Designing a nanobody against chlorite dismutase

The target is chlorite dismutase from Hyphomicrobiales: MPSHDNDNVTPVIFRACTFKEPEGRAAEITAVFPAELGAYDANTMSCYAHLGQHGICDVGWYIRTRPATPEEYADLKRELEAAPFGYRFKVYDRMQPWMRTARLAQERSLRGRGA

The starting nanobody, numbered sequentially along its chain, is: QVQLVESGGGLVQAGGSLRLSCAVSGRTDSILLVGWFRQAPGKEREFVATIVWFIGKPLYADSVKGRFTISRDTAKNMVFLQMNSLKIEDTALYYCAVNTSPGYFNVGKAEDYNYWGQGTQVTVSS

Co-folded model of the target and the binder:
């Protein structure tokens, strides 16, 4: 059984942000990559908004959003799975502890070995 | 408080190359992004390229992808924009910009960058 082929999926959590857009109640949908370090520490994650808009978010922003429903995120998921992005997703509805552990490991690697 | 100084602009013929530099100083320990925007007369500022400072990931506007390369030197707090195959429509005032604010931000949105340089002029002639 080739276990490595089964490990080529990208964890993703789709979030809906309503607090920046009070009028109309239309939620902005964001694909969050919870196992991918976004910037200088493990509180940050990479993300994408609609039409391939790349972003960075932190846990403070994340906890103020809600999970997007499958209907809400369907178009963004389709866009990111299509060329040129080509993602193969495993969709989670909430943060898992191992995701933060992965970001911490990436942070430690980039800061180098301790003295 | 972050200060940015751009350099390397000038006059160049179409098809030519220039290399822009941005020196970043001050409180540099909170830098998330260092990027380049440009503004032609009578137009809005346009995203060109940015680099996620800590991890070194470059991101480009479609109009410059394949022609421009952004890089950084973390030891010197410098960011560079190598501009190849320049076109007349690349003529603009080029700004270095920094984001230091946590939260959510779109890398191509000028409003999400909180420190800006004075700009360096790039003029491409036929």
């Amino acid at each position: 059984m080739p276990s490595h082929d089964n490990d080529n999926v990208t964890p993703v959590i789709f979030r809906a942000c309503t607090f920046k857009e009070p009028e109309g109640r239309a939620a902005e949908i964001t694909a969050v990559f919870p196992a991918e370090l976004g910037a200088y520490d493990a509180n940050t994650m990479s993300c994408y908004a609609h039409l391939g808009q790349h972003g960075i978010c932190d846990v403070g922003w994340y906890i103020r959003t809600r999970p997007a429903t499958p209907e809400e995120y369907a178009d963004l998921k389709r866009e990111l799975e299509a060329a040129p992005f080509g993602y193969r997703f495993k969709v989670y509805d909430r943060m898992q502890p191992w995701m933060r552990t992965a970001r911490l490991a990436q942070e430690r690697s980039l800061r180098g070995r301790g003295a | 408080q972050v200060q940015l100084v751009e350099s390397g602009g000038g006059l160049v013929q179409a098809g030519g190359s220039l290399r822009l530099s941005c020196a970043v100083s001050g409180r540099t320990d909170s830098i998330l992004l260092v990027g380049w925007f440009r503004q032609a007369p009578g137009k809005e500022r346009e995203f060109v390229a940015t680099i996620v400072w800590f991890i070194g990931k470059p991101l480009y506007a479609d109009s410059v992808k394949g022609r421009f390369t952004i890089s950084r030197d973390t030891a010197k707090n410098m960011v560079f924009l190598q501009m190849n195959s320049l076109k007349i429509e690349d003529t603009a005032l080029y700004y270095c910009a920094v984001n230091t604010s946590p939260g959510y931000f779109n890398v191509g949105k000028a409003e999400d960058y909180n420190y800006w340089g004075q700009g360096t002029q790039v003029t491409v002639s036929s």

All structures and binding effects described here are computed, and none has been measured.

Trial 1 combines L32I in CDR1, F54R in CDR2 and N106L in CDR3, and predicted affinity increases greatly. I32 keeps the old leucine's contact with target Y40. R54 also meets Y40 but gives up the phenylalanine's reach to target A39, L110 and R111. L106 trades a hydrogen bond to target Q53 for nonpolar contact with Q53 and A49, while binder Y104 gains a hydrogen bond to target T30. A better seated CDR3 may be the reason, though no single mutation can be credited. This becomes the working design.

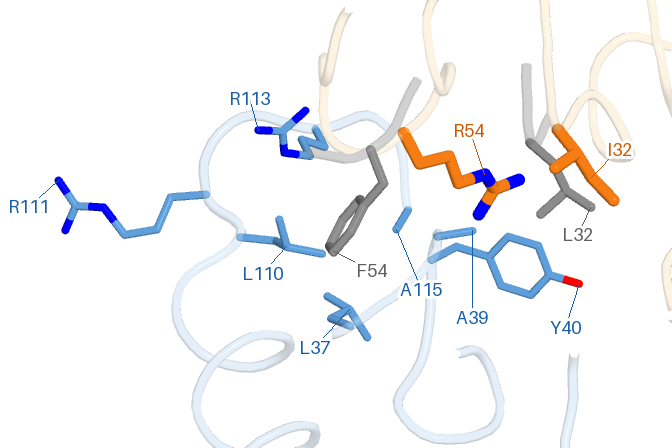
F54R and L32I near target A39, Y40, L110 and R111, with old side chains gray, new ones orange and target residues blue. In every panel, a dashed line is a polar contact in that particular model; the text counts only contacts that most of the models share.

Trial 2 makes F105I in CDR3, and predicted binding is improved. The backbone hydrogen bond to target I56 survives, but the ring's contact with that residue goes, as do the contacts of binder Y104 with target C57 and binder L106 with target A49. These losses do not explain the gain, although isoleucine generally favors the extended backbone needed to pair with a strand. I105 is carried forward.

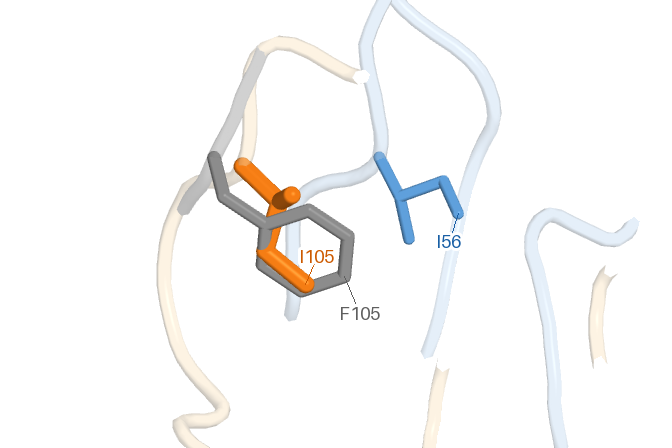
F105I beside target I56.

Trial 3 introduces Y104V, I105L and G108T, all in CDR3, and is predicted to be very damaging. The nanobody no longer has a reliable modelled placement, so there are no new contacts to read. Y104 had hydrogen-bonded to target T30 and lain against C47 and W61, which a short valine could hardly reproduce. That is a plausible cause, but the other mutations may contribute, and all are dropped.

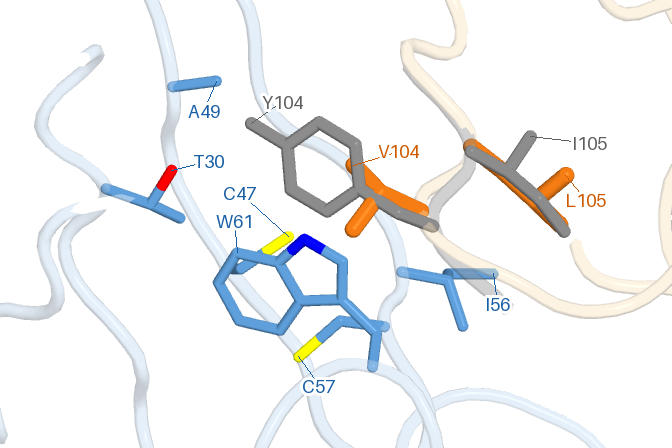
Y104V and I105L with target T30, C47, I56 and W61.

Trial 4 pairs P102V with V107L in CDR3 and scores above the working design in predicted binding. The proline only grazed target Y40 and D58, whereas V102 nestles against target T44, I56, C57 and D58. L107 keeps the backbone hydrogen bond to target H54 and adds G55 to its contacts with H54 and I56. In CDR2, V52 shifts from target A39 to I56, and L59 meets target H54. Fuller nonpolar coverage of the target strand probably helps, and both mutations are kept.

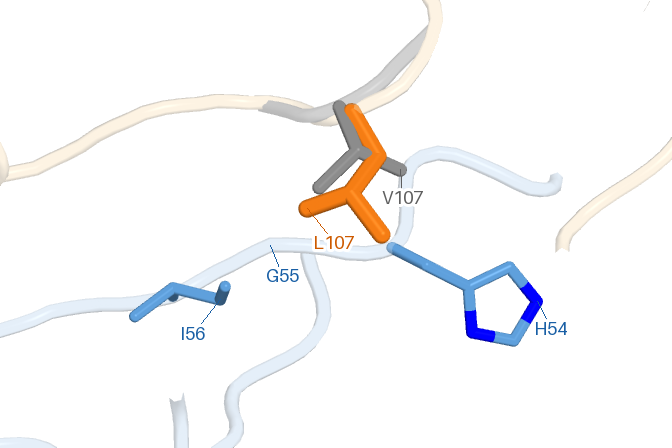
V107L along target H54, G55 and I56.

Trial 5 tries I55P in CDR2 with I105V and L107W in CDR3, and predicted affinity decreases sharply. P55 still touches target L110 but loses L37 and A39. V105 makes the same contacts as the isoleucine. W107 holds the backbone bond yet loses target I56, and binder L59 parts from target H54. Gains elsewhere, including a salt bridge from binder D112 to target R25, do not compensate. A rigid proline or an oversized tryptophan could each disturb the fit, and the working design stands.

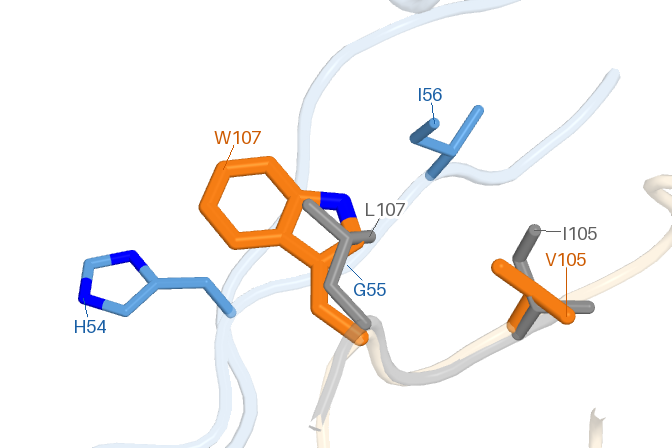
L107W and I105V against target H54, G55 and I56.

In trial 6, V52K and K57H in CDR2 accompany Y104N in CDR3, and predicted binding is greatly reduced. K52 stays against target I56 and adds a hydrogen bond to the backbone of G38. However, H57 loses the lysine's salt bridge to target E36, and N104 touches target C57 and W61 without reaching T30 or C47. Losing both a charge pair and an aromatic anchor probably outweighs the new bond, so none is retained.

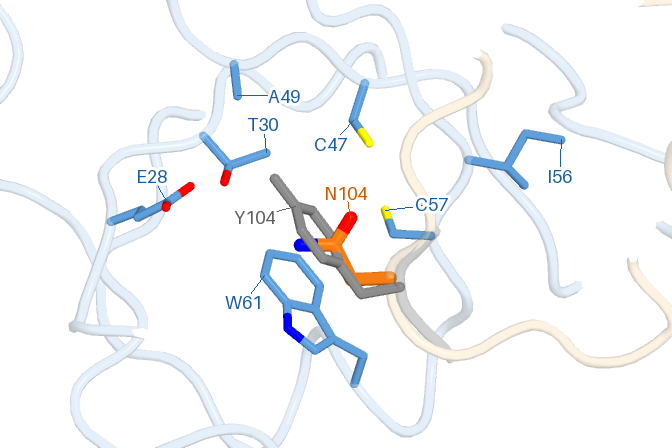
Y104N among target T30, C47, C57 and W61.

Trial 7 brings together V52Y in CDR2 and G103R and L106V in CDR3, and it scores far below the working design. Y52 and V106 keep their respective partners, target I56 and Q53. R103 forms a salt bridge with target D58 but also places its positive charge near target R64. Binder K109 likewise approaches target R25, and the K57 salt bridge to target E36 disappears. Repulsion may contribute, a reminder to check the neighbors of any new charge pair. The mutations are discarded.

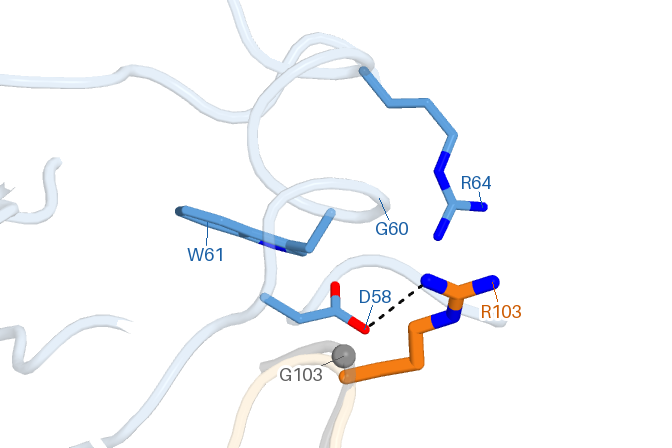
G103R with target D58, G60, W61 and R64.

Trial 8 makes I31T and I32L in CDR1 and V52L in CDR2, a set predicted to be strongly damaging. Position 31 has no lasting target contact before or after. I32 rested against target A39 and Y40, but leucine only brushes A39, while L52 leaves target I56 for A39. The salt bridge to target E36 and binder V102's contact with target T44 also go. Even swaps between similar hydrophobic residues seem able to shift the interface, and these are left behind.

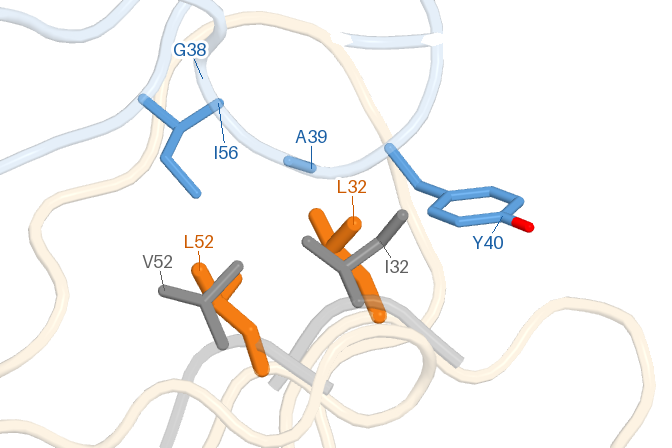
V52L and I32L near target A39, Y40 and I56.

Trial 9 combines V52P in CDR2 with I105Y in CDR3, and predicted affinity falls steeply, with no dependable bound arrangement. Both original residues lay against target I56. Proline may distort the start of CDR2, or tyrosine may crowd the pairing with the target strand, but the two effects cannot be separated. The working design is unchanged.

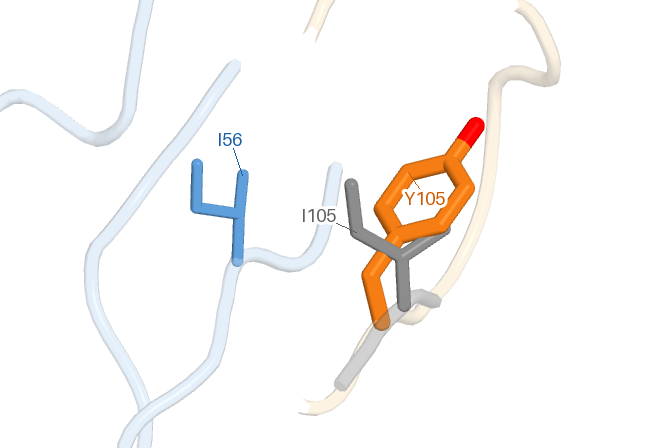
I105Y next to target I56.

Trial 10 makes L107G alone in CDR3, and predicted binding is severely reduced, leaving the nanobody's position on the target uncertain. The leucine covered target H54, G55 and I56. Glycine could in principle still make the backbone hydrogen bond, but it removes that covering surface and makes the loop more flexible. The side chain therefore appears important for holding the pairing in place, and L107 stays.

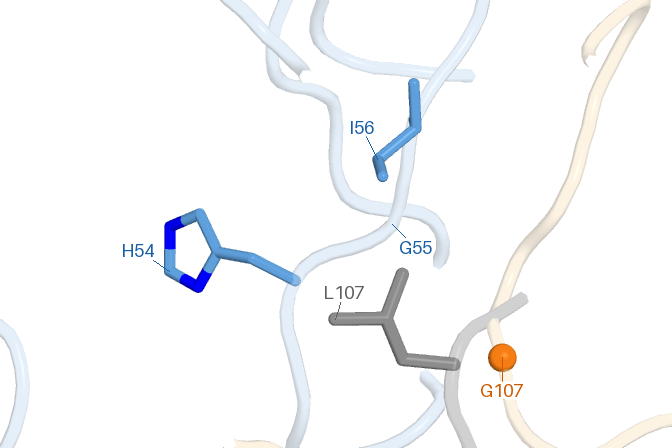
L107G by target H54, G55 and I56.

Trial 11 puts I32F in CDR1 alongside V102H and I105L in CDR3, and the result scores well below the working design. F32 adds target I56 to its contacts, but H102 abandons target T44, I56, C57 and D58 for a hydrogen bond to Y40. L105 keeps its backbone bond while losing side-chain contact with target I56, and the salt bridge to target E36 breaks. The larger rings may displace the close fit along the strand. Nothing is carried forward.

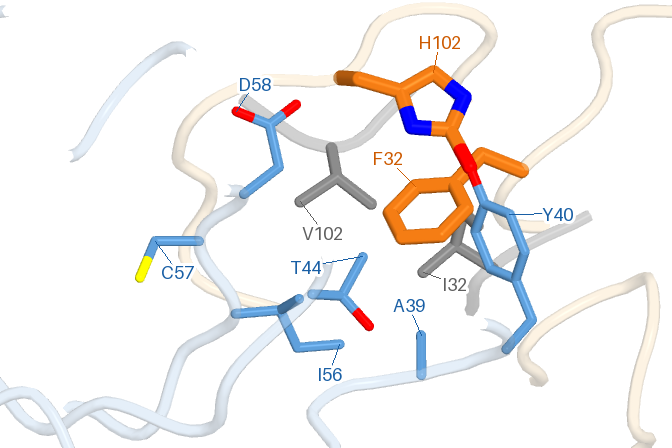
V102H and I32F around target Y40, T44, I56 and D58.

Trial 12 tests G103L alone in CDR3, and predicted affinity decreases greatly. Leucine preserves the backbone-to-backbone bond with target D58 and gains contact with W61, but the glycine's additional hydrogen bond to D58 is lost. The contacts do not fully explain so large a drop. Possibly a branched, wholly nonpolar side chain sits poorly near charged target D58 and R64. The mutation is rejected.

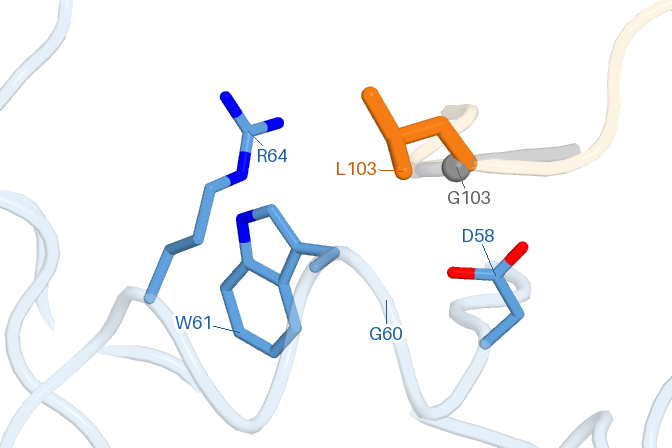
G103L near target D58, W61 and R64.

Trial 13 makes I55V in CDR2 and L106V in CDR3, and the pair is predicted to be highly damaging. V55 retains target A39 but no longer reaches L37 or L110. V106 still meets target Q53, yet neighboring binder Y104 loses its hold on target T30, hydrogen bond included. The shorter side chains may leave both loops less well supported, so the working design keeps the longer ones.

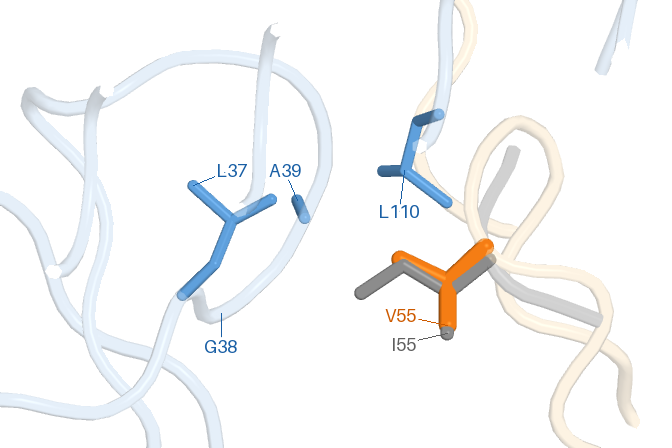
I55V with target L37, A39 and L110.

Trial 14 joins R54H and I55L in CDR2 to G103Y in CDR3, and predicted binding is improved. Binder H54 maintains contact with target Y40, and L55 keeps target L110 while releasing L37 and A39. Y103 preserves the backbone pairing with target D58, lies against G60, W61 and R64 on a helix, and hydrogen-bonds to R64. Unlike leucine or arginine, tyrosine offers a flat ring with an uncharged polar tip, which may suit this surface. Its share of the gain is not isolated, and all three mutations enter the working design.

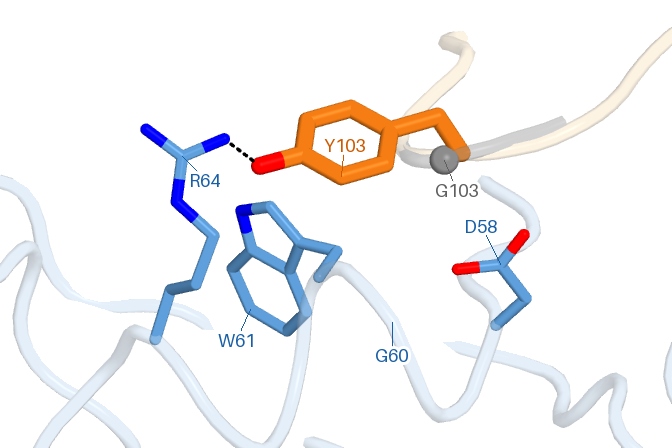
G103Y with target D58, G60, W61 and R64.

Trial 15 makes L59H in CDR2, which is predicted to be tolerated, with binding essentially unchanged. The histidine touches target H54 just as the leucine did, suggesting that this contact accepts either shape. With no clear gain, L59 remains.

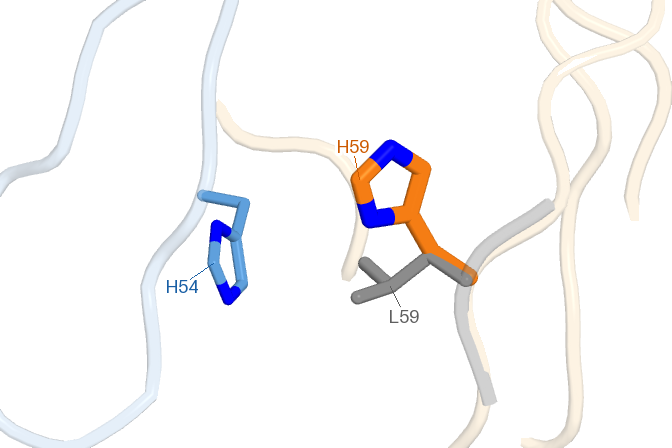
L59H beside target H54.

The best design overall comes from trial 14. It carries L32I, F54H, I55L, P102V, G103Y, F105I, N106L and V107L, and its predicted binding is far better than the start's, with a confidently modelled interface.

Its sequence is: QVQLVESGGGLVQAGGSLRLSCAVSGRTDSIILVGWFRQAPGKEREFVATIVWHLGKPLYADSVKGRFTISRDTAKNMVFLQMNSLKIEDTALYYCAVNTSVYYILLGKAEDYNYWGQGTQVTVSS

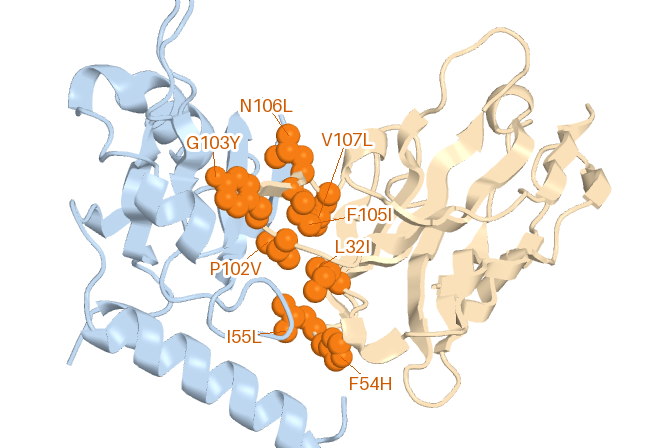
The final complex, with the target pale blue, the binder pale orange and side chains that differ from the start as orange spheres.

The predictions favor a CDR3 that pairs along the target strand, with the backbones of binder 103, 105 and 107 bonding to target D58, I56 and H54. Moderately sized hydrophobic side chains support this pairing: valine at 102, isoleucine at 105 and leucine at 106 and 107. Single mutations give the clearest evidence, favoring isoleucine over phenylalanine at 105 and leucine over glycine at 107. Tyrosines suit binder 103, against target W61 and R64, and binder 104, against target T30 and W61.

Around this core, the favored design has I32 near target A39, V52 against target I56, a residue at 54 that reaches target Y40, an aliphatic residue at 55 that reaches target L110, and K57 paired with target E36. Position 59 accepts leucine or histidine. The predictions argue most directly against glycine at 107 and leucine at 103. Less certainly, because these changes came in combination, they discourage shrinking Y104 or L106, replacing V52, putting proline in CDR2, adding large rings at 102 or 107, and placing a positive charge beside target R64.